The starting design is a nanobody that uses all three of its CDR loops to sit against the strands of a bacterial bifunctional deaminase-reductase C-terminal domain-containing protein.

Target: MFGLGKQRLSLSTKECELIDNQISEVLHNVMARLISGDFLVAGGTSVLIKKYEIDSRPLIISICDDGVVDIAGQEKNVESISSLLRKNQ

Starting nanobody: EVQLVESGGGLVQPGGSLRLSCAASGFTILLAIMAWFRQAPGKEREFVAESLARIYTDYGASVVGRFTMSRDDSKNTVYLQMNSLRAEDTAVYYCAALRIFSDSDDFDYWGQGTLVTVSS

The two are predicted to dock like this:
């Protein structure tokens, strides 16, 4: 363990656009700043990956085309953001 | 079958440079967090660097500014460029992977390591 963590979430919707909007709203409310995004395709799977910055630390959000979300970053931020996303359903 | 194979280790003088490679098979590095760790004799394994896609790279405090992690997606390979090497960088260097869409929350694939010796 290196101070980084990852959590996997399933939100109430599987629509990636709605998931991205929900996550963006939560991250805006905690003053996270969107830094960059990438769209990856491999083996018939596509993933939207976004990098945010919270308190000068990175937070990475991955949204798979099946609606599964992965959050990676500093353990405390991963825990707090995951908790907020679960409550916001 | 997932495999990670490190190469490029060797003997180098202080202040020198060395580039390590980690060739991955059985999965695509595009959908994984790829990392480098190192372990010196009698010490705990230490985080060196990690990367996700083209948008995230981070380094351990002891190597930031001297080491650079990169990737070649067409070869499914990650690299560690090590510059300004010091005696304390002597260790076995390991490549590790955590696939984005796995059930694991920790690195679950590891190479067997490549030895780097920095000798004054």
């Amino acid at each position: 363990m290196f101070g980084l963590g990852k959590q996997r979430l399933s939100l109430s919707t599987k629509e990636c656009e709605l998931i991205d909007n929900q996550i963006s709203e939560v991250l805006h409310n905690v003053m996270a700043r969107l830094i960059s995004g990438d769209f990856l395709v491999a083996g018939g799977t596509s993933v939207l990956i976004k990098k945010y910055e919270i308190d000068s630390r990175p937070l990475i959000i991955s949204i798979c085309d099946d609606g599964v979300v992965d959050i990676a970053g500093q353990e405390k931020n991963v825990e707090s953001i995951s908790s907020l996303l679960r409550k916001n359903q | 079958e997932v495999q990670l194979v490190e190469s490029g280790g060797g003997l180098v003088q202080p202040g020198g440079s060395l580039r390590l490679s980690c060739a991955a098979s059985g999965f695509t590095i595009l959908l994984a967090i790829m990392a480098w760790f190192r372990q010196a004799p009698g010490k705990e394994r230490e985080f060196v660097a990690e990367s996700l896609a083209r948008i995230y790279t981070d380094y351990g405090a002891s190597v930031v500014g001297r080491f650079t992690m990169s990737r070649d997606d067409s070869k499914n390979t990650v690299y560690l460029q090590m510059n300004s090497l010091r005696a304390e960088d002597t260790a076995v260097y390991y490549c590790a992977a955590l696939r984005i869409f796995s059930d694991s929350d920790d690195f679950d694939y590891w190479g067997q390591g490549t030895l780097v010796t920095v000798s004054s």

Numbering runs sequentially along each chain, not by an antibody scheme. The binder's CDR1 touches target A42 and V47, CDR2 reaches target D38, I49 and I60, and CDR3 hydrogen-bonds through its backbone to target R8. Binder framework residues F37 and F47 meet target F2. All structures and effects on binding here are a prediction model's presumably reasonable guesses, not measurements. Each design is compared with the baseline, the best one so far.

What does I33Y do in CDR1, where the isoleucine only grazes target A72? Computed binding goes up sharply, and this design becomes the baseline. The tyrosine lies against target F2 and A72, while binder E50 gains a hydrogen bond to the backbone of target F2. The ring probably fills space that isoleucine leaves empty.

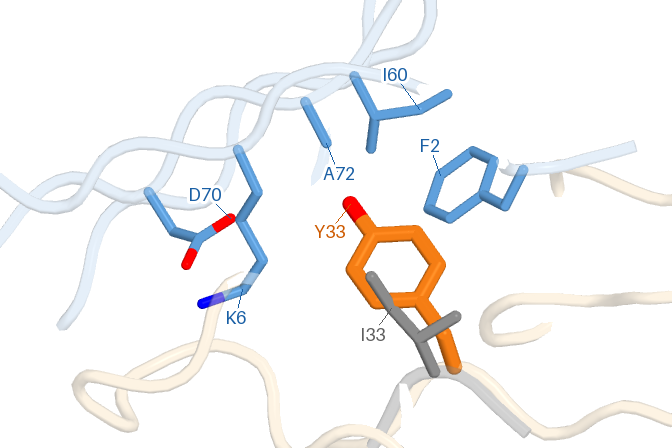
I33Y near target F2 and A72, with the old side chain gray, the new one orange and target residues blue. Here and below, any dashes link polar atoms that lie close in one sampled model; only those that persist from model to model count as bonds in the text.

What if Y33W replaces that tyrosine, which touches target F2 and A72? Predicted affinity increases, and the swap is carried forward. Tryptophan reaches target M1, L4, I60 and A72, and binder A53 and R54 gain contact with target D38. The broader ring seems to suit this nonpolar patch.

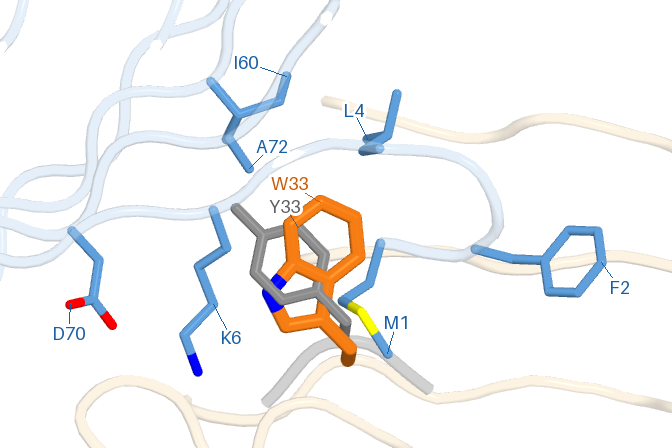
Y33W among target M1, L4, I60 and A72.

How does D103E affect CDR3, where the aspartate forms a salt bridge with target R8? The swap is predicted to be tolerated, with no real gain, so the baseline stands. Glutamate only brushes that arginine, suggesting the bridge contributes little.

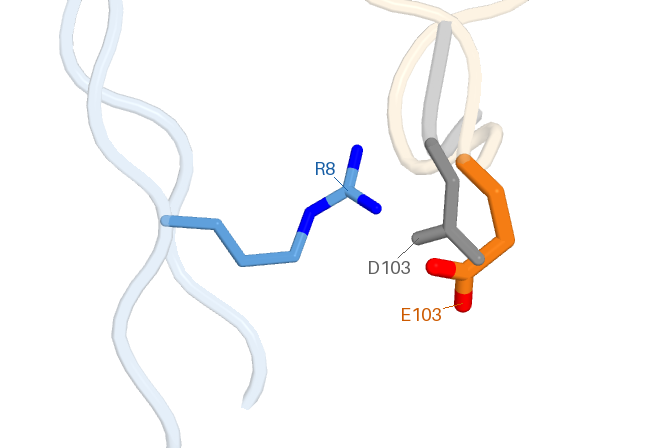
D103E beside target R8.

In CDR2, what comes of L52F, where leucine rests against target I49? This design comes out behind in the prediction. Phenylalanine touches target I49 and I60, but binder A53 and R54 lose target D38. The ring may push the loop out of place.

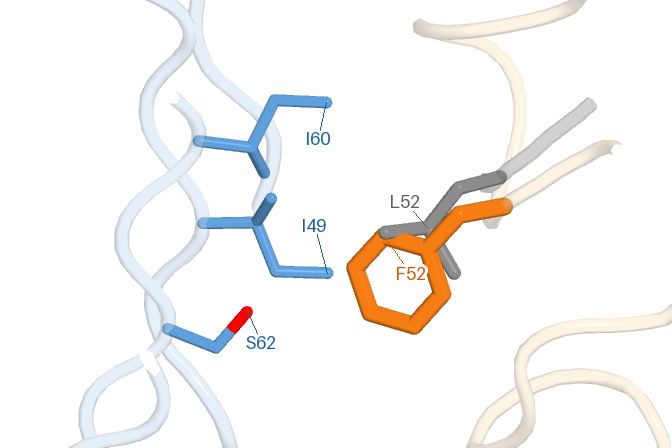
L52F with target I49, I60 and S62.

What about L31Y, at a CDR1 leucine touching target L40 and V47? By the model, the design is much less likely to bind. Tyrosine keeps both partners and adds target A42, including a hydrogen bond to its backbone. The contacts do not explain the drop.

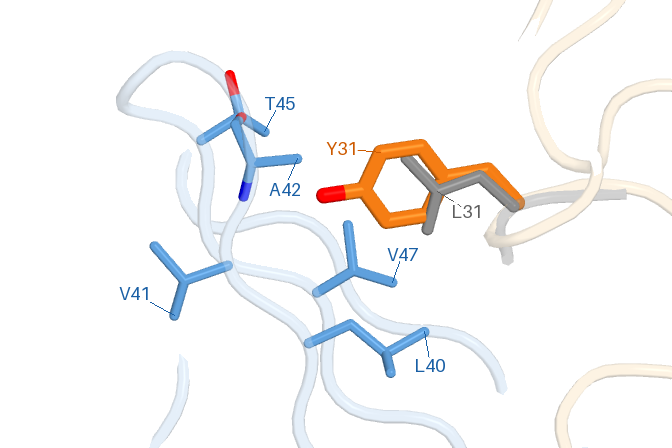
L31Y near target L40, A42 and V47.

Binder E50 lies against target M1 and F2 and hydrogen-bonds to their backbone, so what does E50W do? Computed binding goes down steeply. Tryptophan touches target L4 instead, and the binder also loses links to target D38 and R8. The exposed backbone at the start of the target chain probably needs a hydrogen-bond acceptor, which tryptophan's side chain lacks.

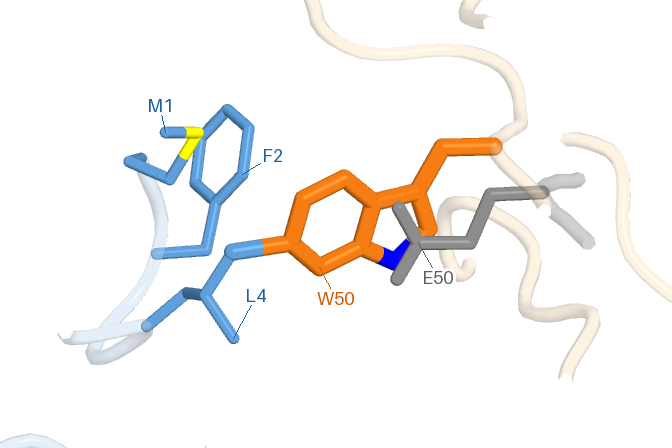
E50W beside target M1, F2 and L4.

How does I55L fare, given that this CDR2 isoleucine spans target S36, G37, D38, I49, K50 and K51? It is predicted to be very damaging. Leucine loses the two lysines, and neighboring binder residues let go of target I49 and D38. The two side chains are isomers, so the site apparently depends on shape as well as hydrophobicity.

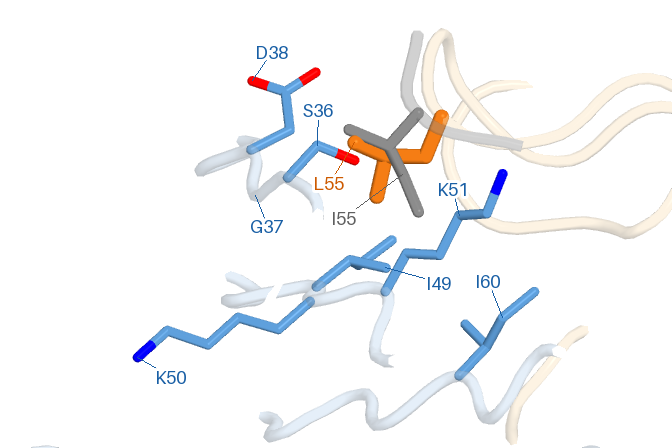
I55L with target S36 to D38 and I49 to K51.

What happens with L31M and S104Q together, where the leucine touches target L40 and V47 and the serine's backbone bonds to target K6? Predicted affinity decreases. Methionine adds target V41, A42 and T45, and glutamine keeps the backbone bond. These contacts offer no clear cause, and neither swap can be blamed alone.

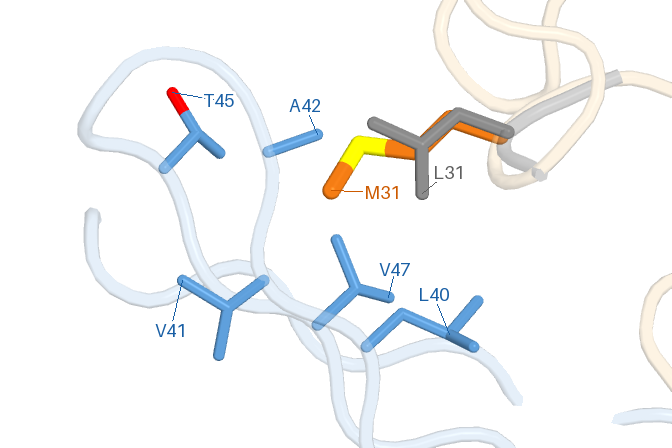
L31M among target L40, V41, A42, T45 and V47.

Binder Y56 lies against target K51, P58 and I60: what follows from Y56R? The design comes out far behind, and the model cannot place it reliably. A positive charge plausibly fits poorly beside a lysine and two nonpolar residues.

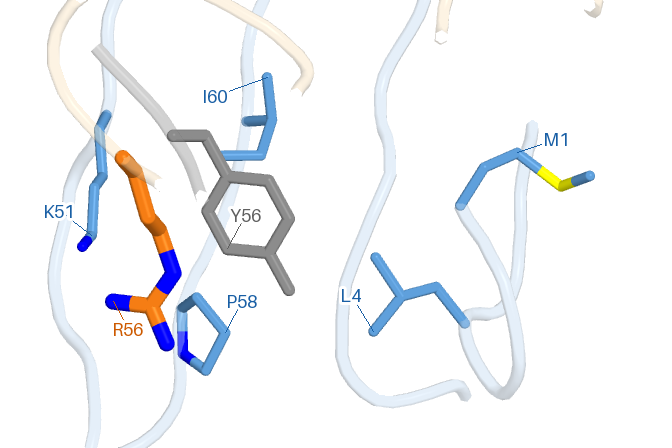
Y56R laid onto the earlier design's pose, near target K51, P58 and I60.

What does I55S do where isoleucine covers target S36 to D38 and I49 to K51? Predicted affinity decreases greatly. Serine makes only faint contact with target S36, D38, I49 and K51, and is probably too small and polar to fill the space between the two stretches.

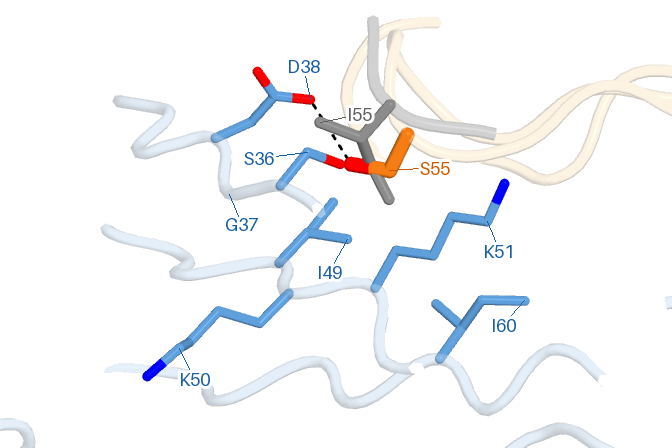
I55S with target S36, D38, I49 and K51.

And Y56A, which removes the ring touching target K51, P58 and I60? The design is less likely to bind, by the model. Alanine just skims target I60, and binder contacts with target A72 and D38 fall away. The ring likely provides packing and steadies its neighbors.

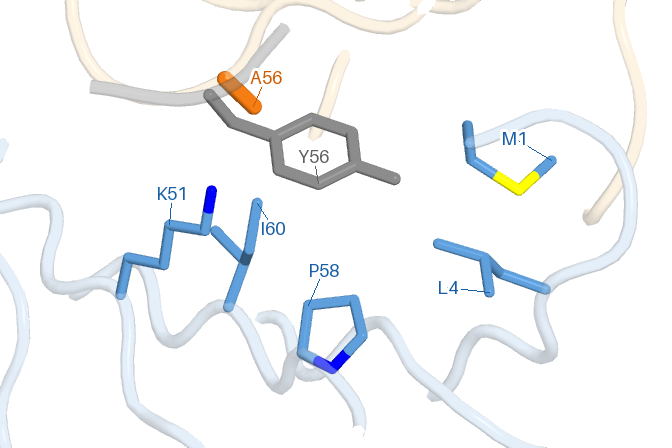
Y56A near target K51, P58 and I60.

What is the effect of W33R, at the tryptophan touching target M1, L4, I60 and A72? Computed binding goes down heavily, and the model finds no dependable arrangement for the complex. Arginine would put a charge on a nonpolar patch that seems to reward aromatic area.

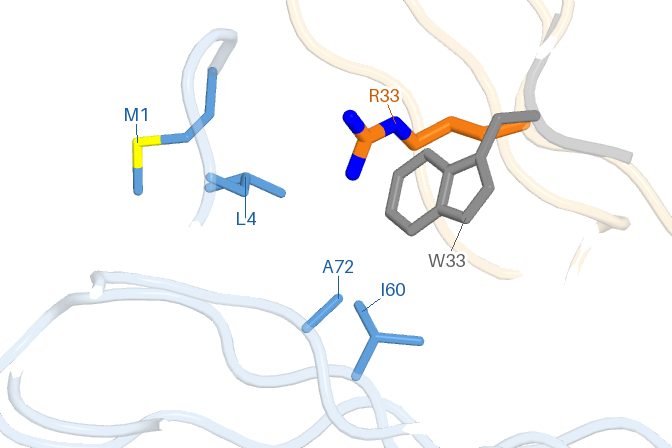
W33R with target M1, L4, I60 and A72.

In CDR3, how does F107L play out, where phenylalanine meets target M1? The prediction puts it far behind. Leucine has no lasting contact with the target, and CDR2 loses contacts with target S36 and D38. The ring may both hold the methionine and brace the binder's loops.

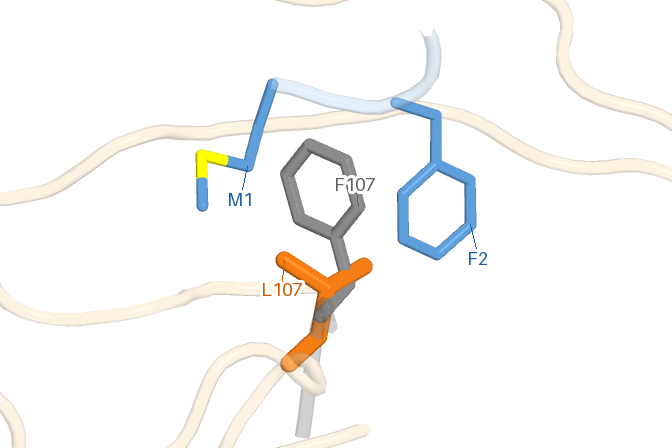
F107L near target M1 and F2.

What about I55T, at the isoleucine bridging target S36 to D38 and I49 to K51? This swap is predicted to be highly damaging. Threonine retains only target I49 and K51, and contacts shift around the target's first residues. It branches at the same carbon as isoleucine, so the site seems to need nonpolar bulk along with that shape.

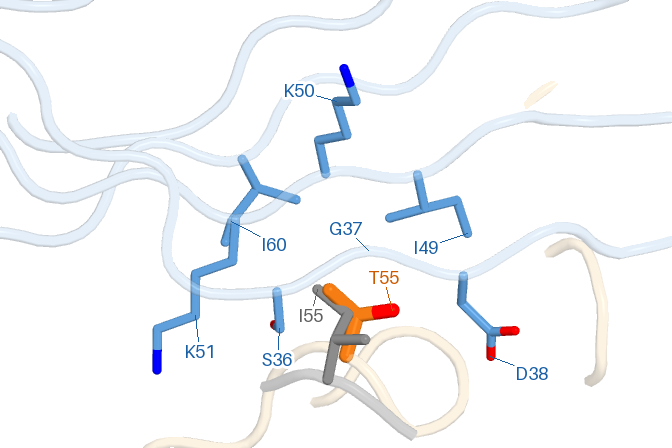
I55T with target S36 to D38 and I49 to K51.

What do L52D and F101N do together? The leucine touches target I49, while the phenylalanine sits among target V47, S62, C64, V68 and D70 and bonds through its backbone to target R8. The model rates this design far less likely to bind and is unsure where it sits. Both swaps put polar groups on largely nonpolar surfaces, and either or both could be responsible.

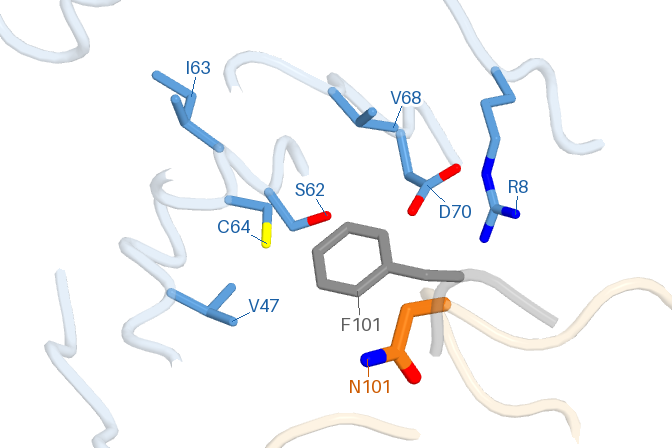
F101N with target R8, V47, C64, V68 and D70.

How does R54K compare, when the arginine lies against target D38 and forms both a salt bridge and a backbone hydrogen bond with it? Computed binding is essentially unchanged, and the baseline stays. Lysine keeps only the backbone bond, so this salt bridge also appears dispensable.

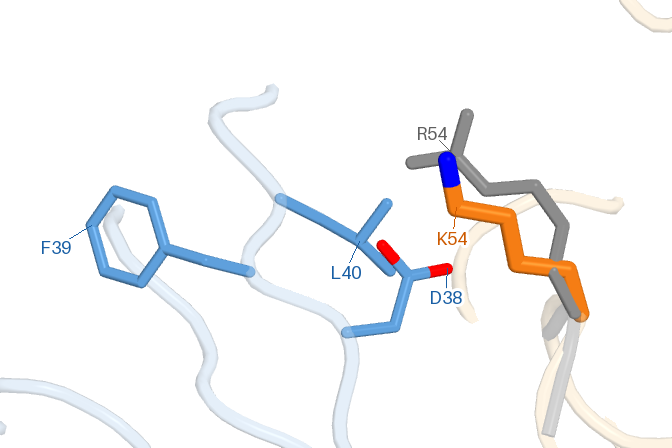
R54K near target D38, F39 and L40.

What does Y56L make of the tyrosine's place against target K51, P58 and I60? Predicted affinity decreases. Leucine touches target K51 and I60 only lightly and misses the proline. A flat ring probably covers this surface better than a smaller aliphatic group does.

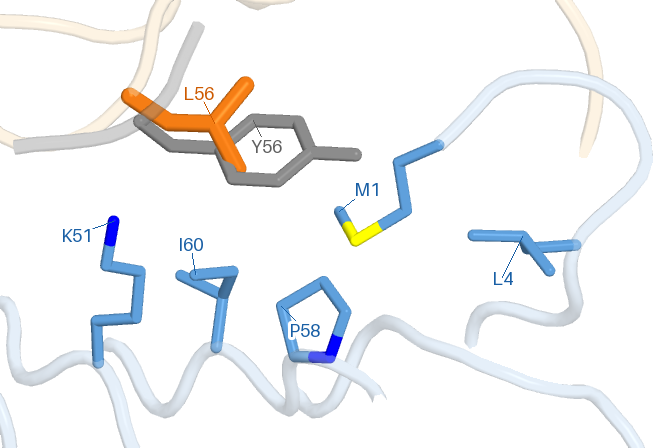
Y56L with target K51, P58 and I60.

What comes of pairing I100L and D105S in CDR3, where isoleucine grazes target R8, V47, I49, S62 and D70, and aspartate grazes target M1? The pair is predicted to be advantageous, and both swaps enter the baseline. Leucine settles against target I49 and S62, while serine stays loosely near target M1. Firmer packing is a plausible reason, but neither swap is tested alone.

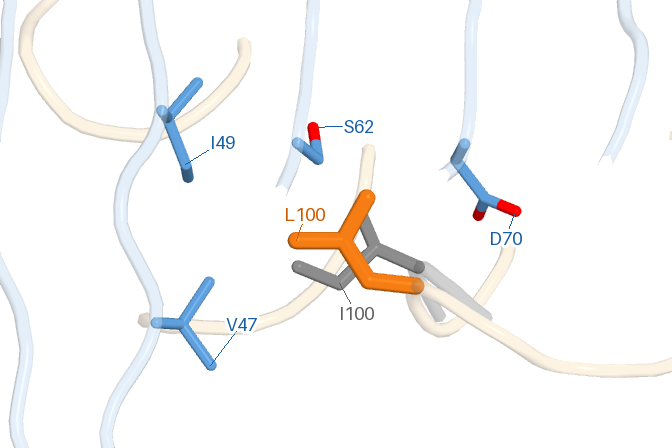
I100L among target V47, I49, S62 and D70.

How does L98N fare, at a CDR3 leucine touching target M1? It comes out about level in the prediction and is not kept. Asparagine still touches the methionine and adds a hydrogen bond to target K6, which may offset the loss of nonpolar surface.

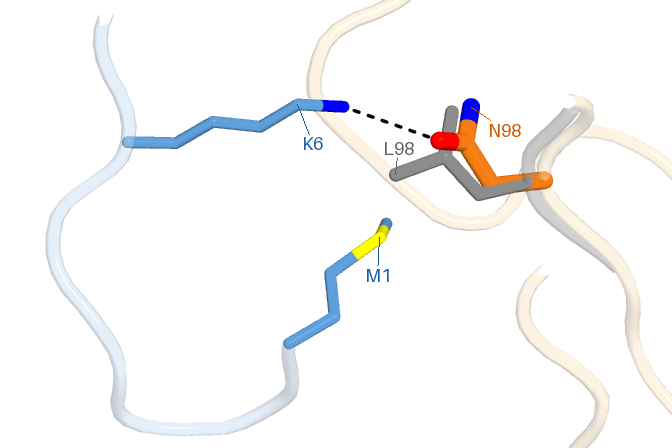
L98N beside target M1 and K6.

The best design overall carries I33W, I100L and D105S. It comes out far ahead of the start in the prediction, with a confidently modelled interface.

Final nanobody: EVQLVESGGGLVQPGGSLRLSCAASGFTILLAWMAWFRQAPGKEREFVAESLARIYTDYGASVVGRFTMSRDDSKNTVYLQMNSLRAEDTAVYYCAALRLFSDSSDFDYWGQGTLVTVSS

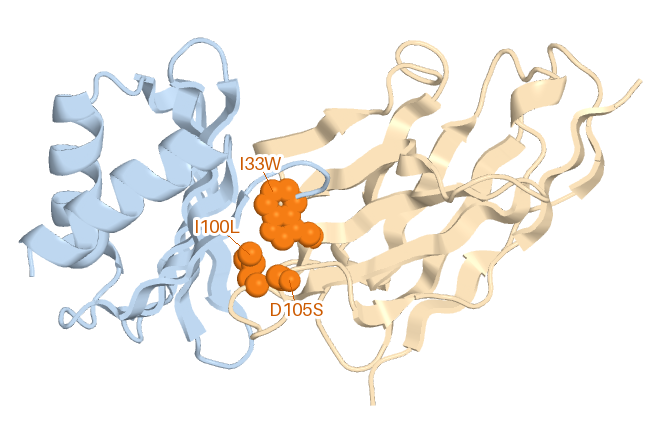
The whole final complex, with the target pale blue, the binder pale orange and side chains that differ from the start as orange spheres.

For this target, the predictions favor closely fitted nonpolar side chains around a few backbone hydrogen bonds. At binder position 33 they favor a large aromatic, best of all tryptophan, over target M1, I60 and A72. Binder 55 does best with isoleucine between the target's S36 and I49 stretches, 56 with tyrosine against target P58 and I60, and 107 with phenylalanine on target M1. Binder E50 supplies an acceptor for the backbone of target M1 and F2. Leucine is preferred at binder 31 and 52, while L100 with S105, and the retained F101, have support only from paired swaps.

Binder positions 54, 98 and 103 accept the alternatives tried, and the salt bridges to target D38 and R8 seem to matter little. The predictions argue against arginine at binder 33 or 56, larger rings at 31, 50 or 52, smaller side chains at 55, 56 or 107, and even the change from isoleucine to leucine at 55. Extra contacts alone do not ensure better computed binding.